Student: What is the target?

Tutor: A DnaJ-like chaperone protein from Gammaproteobacteria, possibly just one domain of it. The site is mostly helical, with exposed methionines and leucines among charged side chains.

Student: Here is the target sequence: MDQLEAMLRGAYAGQAGGTSNYSTSQQIDDAYKVLGVSSEASDQEIKRAYRKLMSENHPDKLAGRGMPESMRDMAEERTREISHAYDVIKEARSKGH

And the starting design, an 88-residue minibinder: SLEELEAMGELALRVLRESGDSSVGTVERAAQIAIELARAKRRGASEEELRRLRSELERTFAQAARETSSRSFVEFFYQHAMRLIDRQ

Predicted starting complex, target first:
Amino acid sequence: MDQLEAMLRGAYAGQAGGTSNYSTSQQIDDAYKVLGVSSEASDQEIKRAYRKLMSENHPDKLAGRGMPESMRDMAEERTREISHAYDVIKEARSKGH
Amino acid sequence: SLEELEAMGELALRVLRESGDSSVGTVERAAQIAIELARAKRRGASEEELRRLRSELERTFAQAARETSSRSFVEFFYQHAMRLIDRQ
Repeated sequence: MDQLEAMLRGAYAGQAGGTSNYSTSQQIDDAYKVLGVSSEASDQEIKRAYRKLMSENHPDKLAGRGMPESMRDMAEERTREISHAYDVIKEARSKGH
Repeated sequence: SLEELEAMGELALRVLRESGDSSVGTVERAAQIAIELARAKRRGASEEELRRLRSELERTFAQAARETSSRSFVEFFYQHAMRLIDRQ
């Protein structure tokens, strides 16, 4: 489990082409894709996308059909991912002096 | 519990398709292998067959992780799928 998780995150040192670290630049690019917005989007567009996705992916909307606990956990992970993506973008833009 | 694994895979694919994630095809393949492994465990398949399916599943999820913009979600799906499989 832990070794596979490291491989999934790209931390495994034996990968072809050298490092397998998940770079800050890639994290920022992924964050924009998670929110479904362009890196050129305004702060207001990003905030609107974030709010829309949090509402659409709320566990009550995804798991409210008599779904098992694992389904609710999946929906919760999606909302955590959306929230994290928003935080990543906000931090990146605050550092763009 | 097989029904739960199927439902979880369908939810994961819906999320990834709606976001246009590059890993959709690979995750679909991974979900199919996960079901195959769970079924093989239920019917008491040989240890060789179970090992082959688990290895294929692990390789397929590793590829999905390289393709996806939603790494934590894909990893979360893998972890929970394996827990459901191991309980067969």

Tutor: The structures and binding changes we discuss all come from computation, not measurement.

Student: Will the target be bound less tightly after binder mutations S69T, F73A and F77Y?

Tutor: Yes, far less tightly, by prediction. Originally, loop residue S69 touches target D30 and K33, while F73 and F77 on helix 4 meet target M74. This candidate has no reliable pose. Removing the F73 ring may be costly, but the three effects are inseparable.

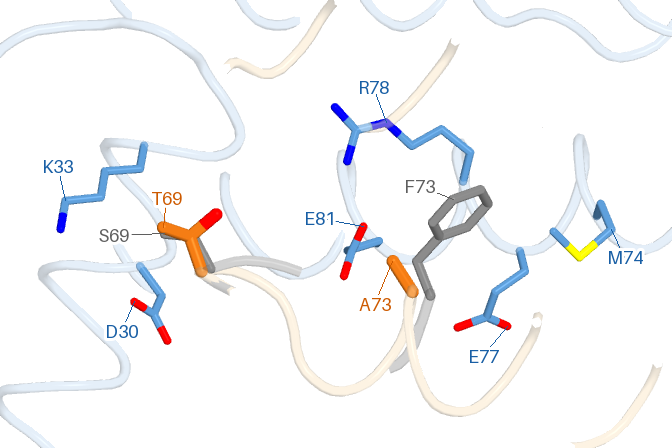
F73A and S69T overlaid on the earlier pose near target D30, K33, M74 and R78, with old side chains gray, new ones orange and target residues blue. Throughout, dashed lines are the polar contacts of just the one model drawn; the discussion ignores those that don't recur across predictions.

Student: Would A62L strengthen the binder's grip?

Tutor: No, the predicted grip weakens sharply. A62, on helix 3, only grazes target L8, and with leucine no convincing complex emerges. There may be no room for a larger side chain.

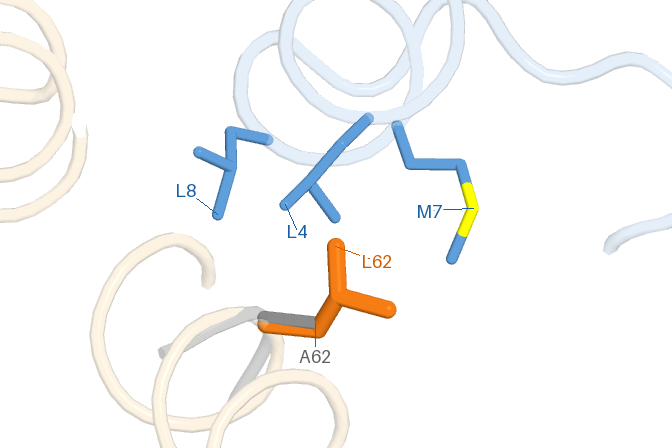
A62L overlaid on the earlier pose near target L4, M7 and L8.

Student: Is the M8S, S19T, E58R variant a stronger binder?

Tutor: Yes, it is predicted to be stronger. On helix 1, position 8 largely gives up its packing against target M71 and M74, while position 19 goes from brushing target R78 to packing on G36 and L53. Position 58, on helix 3, trades target L4 for M7. Binder E18 also gains contacts with target L53 and N57, though near negatively charged E56. No single mutation can take the credit, and all three enter the current lead.

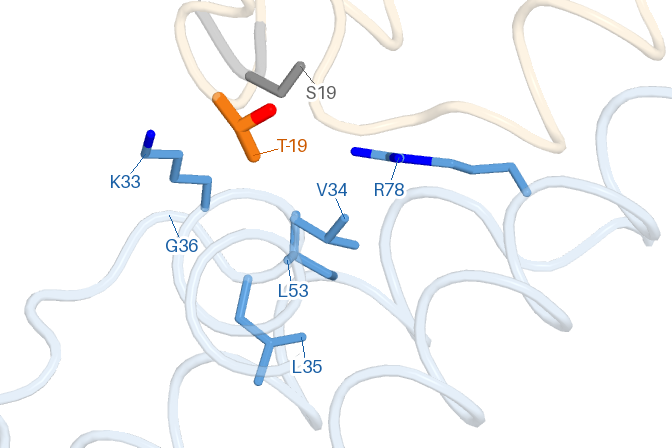
S19T with target G36, L53 and R78.

Student: What would you expect from R71Q?

Tutor: Expect much weaker binding. R71, on helix 4, lies against target Y12 and forms a salt bridge with D30. Neutral glutamine only skims target M7, Y12 and E81, suggesting that arginine's reach and charge matter.

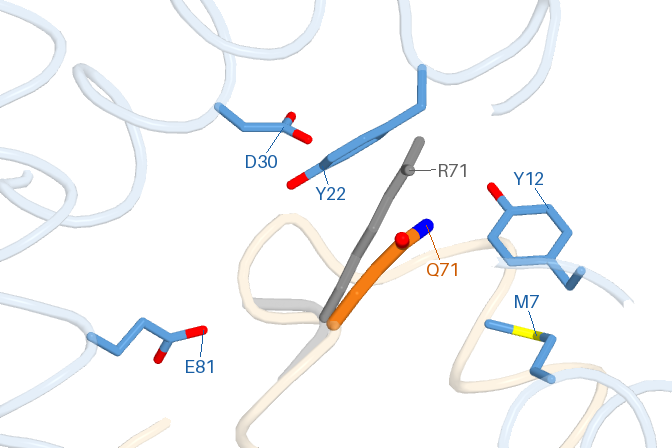
R71Q with target Y12, Y22 and D30.

Student: Will R71E with F73M loosen binding?

Tutor: Yes, greatly, in the model. The binder adopts a different pose: E71 grazes target M1 instead of pairing with D30, and position 73 leaves target M74 and R78 for L62. A negative charge beside D30 could be repelled, though either mutation may contribute.

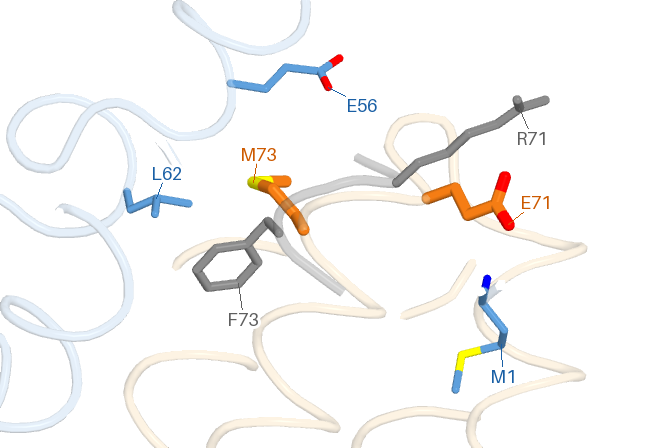
R71E and F73M near target M1, E56 and L62, with the old binder overlaid on the new pose.

Student: Would L11I strengthen the grip?

Tutor: No, predicted binding stays roughly where it was. On helix 1, L11 rests against target L62, M71 and M74. Isoleucine keeps both methionine contacts, which apparently suffices. The current lead retains leucine.

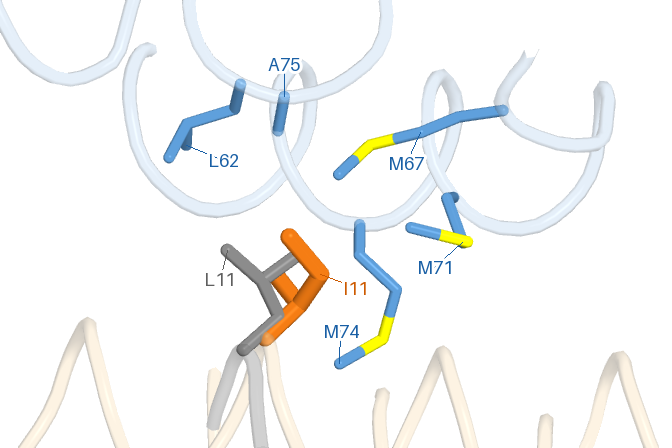
L11I with target L62, M71 and M74.

Student: Is the S69P variant a stronger binder?

Tutor: Yes, the prediction is stronger, and P69 joins the current lead. Both residues touch target D30 and K33, so the contacts don't explain the gain. Proline restricts the backbone and may steady this loop.

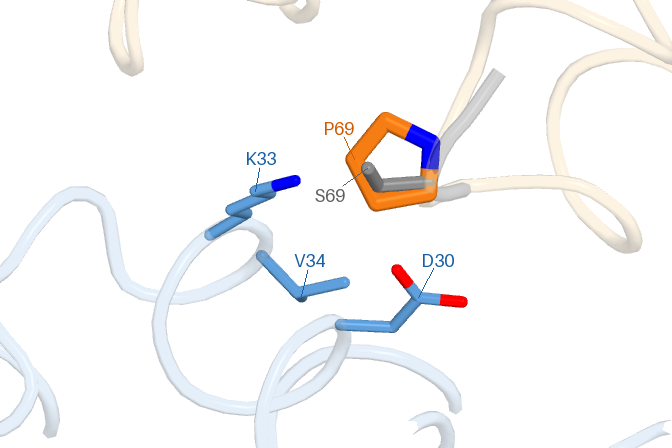
S69P with target D30, K33 and V34.

Student: What should I expect from L11K, A65L and S72D together?

Tutor: Much weaker binding, likely. In the current lead, L11 meets the target's methionines, A65 on helix 3 touches target L8, and S72 on helix 4 hydrogen-bonds to target E77 and E81. The candidate finds no dependable pose. Charge on a greasy patch, crowding, and an acid beside acids are all plausible causes.

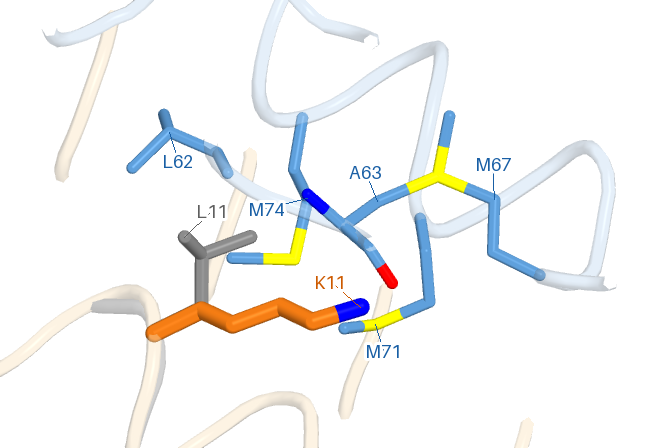
L11K overlaid on the earlier pose near target L62, M71 and M74.

Student: Will the target be held less tightly after R71I?

Tutor: Yes, far less, according to the model. Arginine rests on target Y12, whereas isoleucine leaves the placement uncertain. As with glutamine, a shorter, uncharged side chain seems a poor substitute.

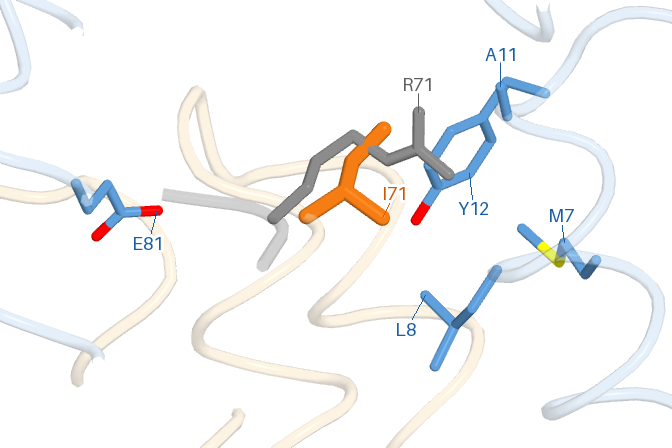
R71I overlaid on the earlier pose near target L8, Y12 and E81.

Student: Would F73M alone strengthen the grip?

Tutor: No, it weakens the computed grip severely. F73 packs against target M74 and R78, and its backbone hydrogen-bonds to E81. Methionine yields no trustworthy pose, so being hydrophobic seems insufficient; the ring's shape probably matters.

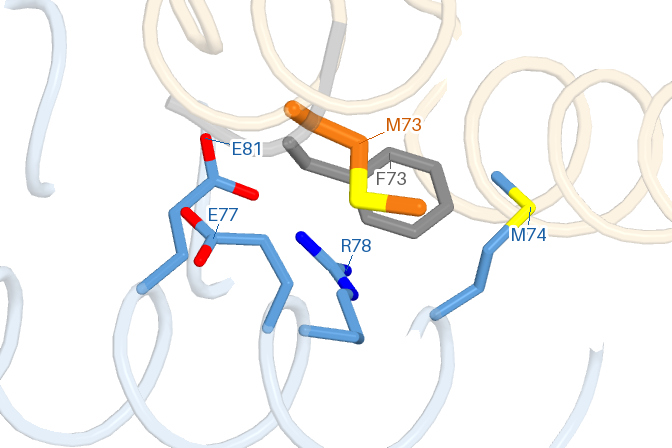
F73M with target M74, R78 and E81.

Student: Is the A12E, R14D variant a stronger binder?

Tutor: No, it is predicted to be far weaker. On helix 1, A12 brushes target M74 and R14 leans on L62. With both acids, no settled pose appears. Negative charge may suit these nonpolar neighbours poorly, but neither mutation is tried alone.

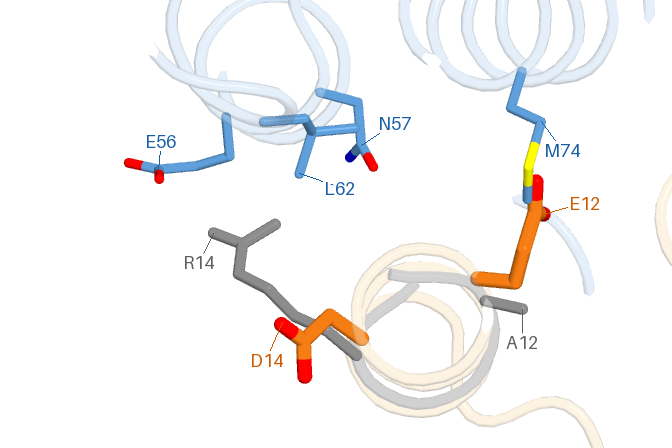
A12E and R14D overlaid on the earlier pose near target E56, L62 and M74.

Student: What would you expect from S8I with F76N?

Tutor: Expect stronger binding, probably. Where serine hardly reaches the target, I8 packs against its S70 and M74. On helix 4, N76 keeps phenylalanine's contacts with target M74 and E77 and hydrogen-bonds to D73, as binder H80 now does too. Better packing and polar pairing could both help. The two mutations enter the current lead.

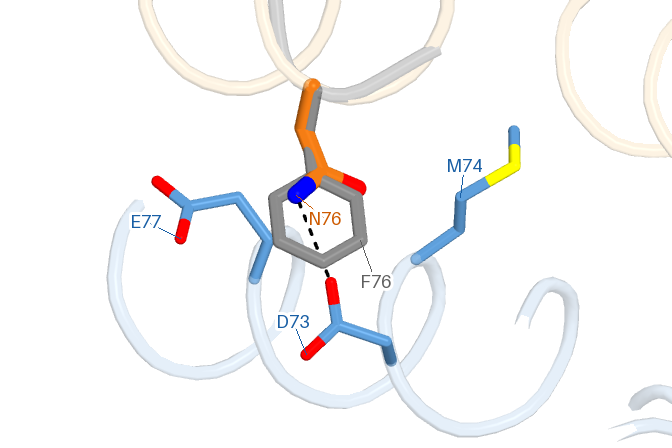
F76N with target D73, M74 and E77.

Student: Will E18Y loosen binding?

Tutor: Yes, the model has it much looser. E18, on helix 1, touches target L53 and hydrogen-bonds to N57. Tyrosine removes the like charge near target E56, yet gives no credible pose. Perhaps its ring is too bulky.

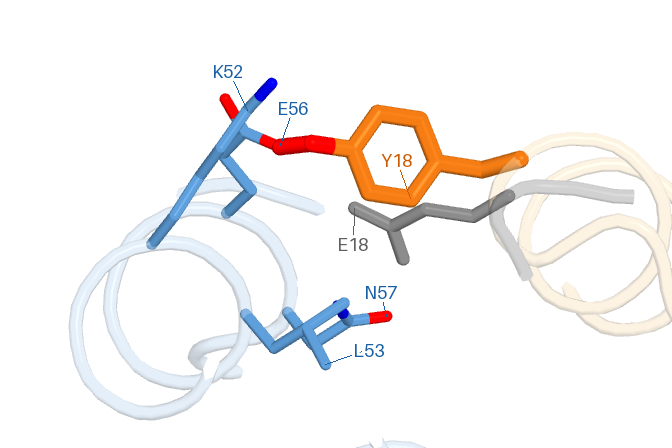
E18Y with target L53, E56 and N57.

Student: Would V15I strengthen the grip?

Tutor: No, modelled binding barely moves. Both side chains pack from helix 1 against target R78, and a few contacts elsewhere slip away. Valine stays.

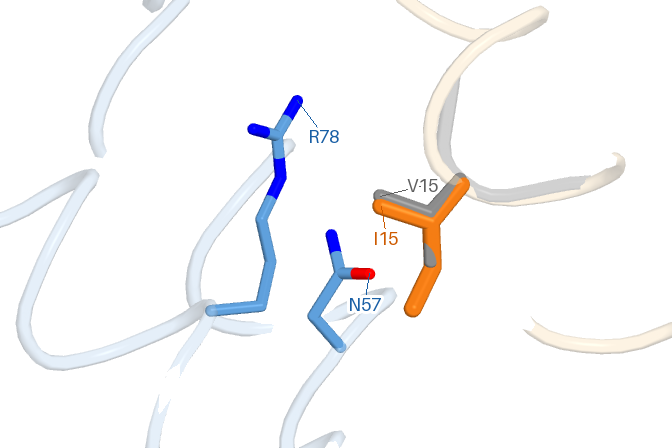
V15I with target N57 and R78.

Student: Is the V15A, S72R variant stronger?

Tutor: No, it is predicted to bind about as well. A15 still touches target R78 and adds a backbone hydrogen bond to it. R72 swaps serine's side-chain hydrogen bonds and target Y12 contact for a salt bridge with E77. Gains and losses may cancel, and neither mutation is kept.

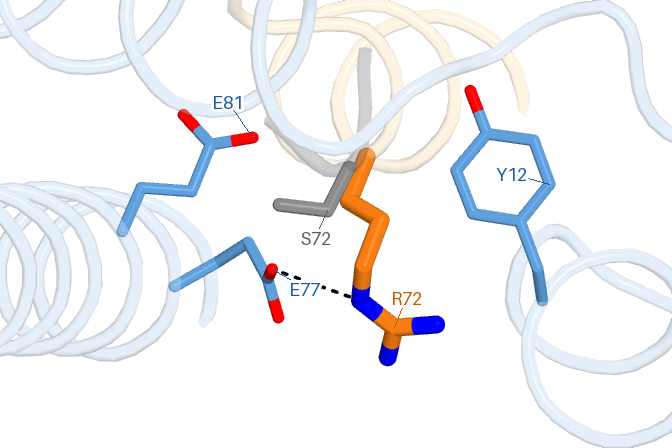
S72R with target Y12, E77 and E81.

Student: What should I expect from L11M with E18D?

Tutor: Expect roughly unchanged binding. M11 keeps the target's methionines and exchanges L62 for A75. The shorter D18 loses target L53 and N57 while remaining near E56, so those contacts look dispensable, at least in this pairing. The current lead stands.

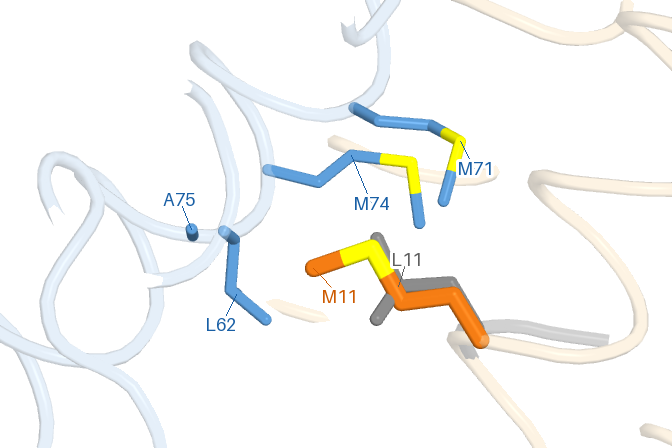
L11M with target L62, M71, M74 and A75.

Student: Will the target be bound less tightly after R83T?

Tutor: No, about equally tightly, by prediction. R83, on helix 4, only skims target S70, and threonine makes no lasting contact. Other contacts shuffle, but this position seems peripheral. The mutation is not carried forward.

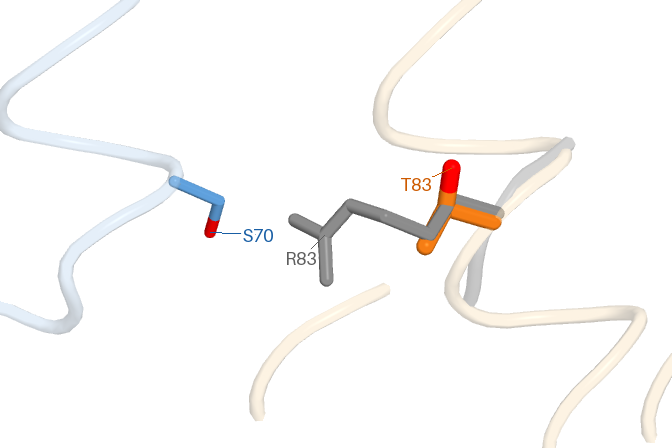
R83T with target S70.

Student: Would L11F strengthen the grip?

Tutor: No, computed binding stays about level. The ring keeps leucine's partners and adds target A75, while binder A7 loses target M71. The patch seems to accept several hydrophobic shapes, and leucine remains.

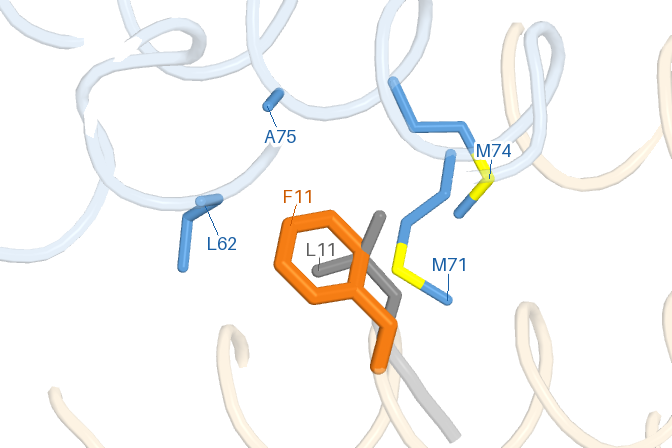
L11F with target L62, M71, M74 and A75.

Student: Is the L11F, F61M, F73W variant stronger?

Tutor: No, it is far weaker in the prediction. F11 trades target L62 for A75, and position 61 on helix 3 nearly lets go of target L4. W73 still meets target M74 and R78 and adds E77, but loses the backbone hydrogen bond to E81. Binder T19 also leaves target G36 and L53. Since L11F alone is neutral, suspicion falls on the other two mutations or the combination.

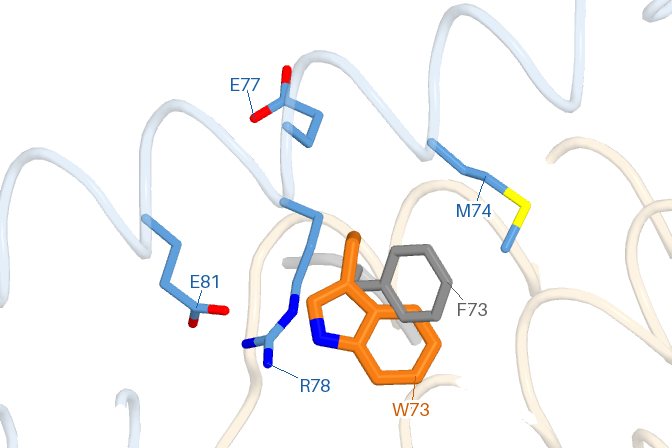
F73W with target M74, E77, R78 and E81.

Student: Which design is best overall?

Tutor: The one carrying M8I, S19T, E58R, S69P and F76N. It is predicted to bind far better than the start, with a confidently modelled interface: SLEELEAIGELALRVLRETGDSSVGTVERAAQIAIELARAKRRGASEEELRRLRSELRRTFAQAARETPSRSFVENFYQHAMRLIDRQ

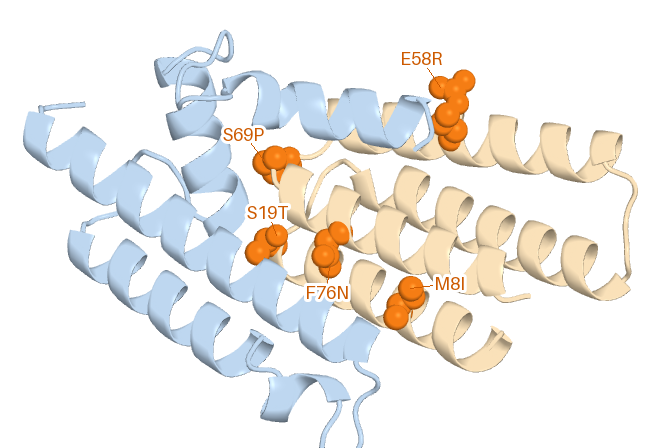
The final complex, target pale blue and binder pale orange, with side chains that differ from the start as orange spheres.

Student: So what does this target want from a binder?

Tutor: The predictions favor hydrophobic cover for target M71 and M74, supplied by binder I8, L11, F73 and F77. Position 11 tolerates several nonpolar side chains, but every candidate replacing F73 fares badly. They also favor arginine at binder 71, near target D30 and its tyrosines, and proline at 69.

Around that core, the best design uses polar partners for the target's acids, with S72 meeting E77 and E81, and N76 and H80 meeting D73. Binder T19 reaches target G36, L53 and R78, and F61 covers target L4, though these individual contributions are not isolated.

The predictions argue against leucine at binder 62 and tyrosine at 18 and, less certainly, against new charges at 11 and 12 or acids at 14 and 72.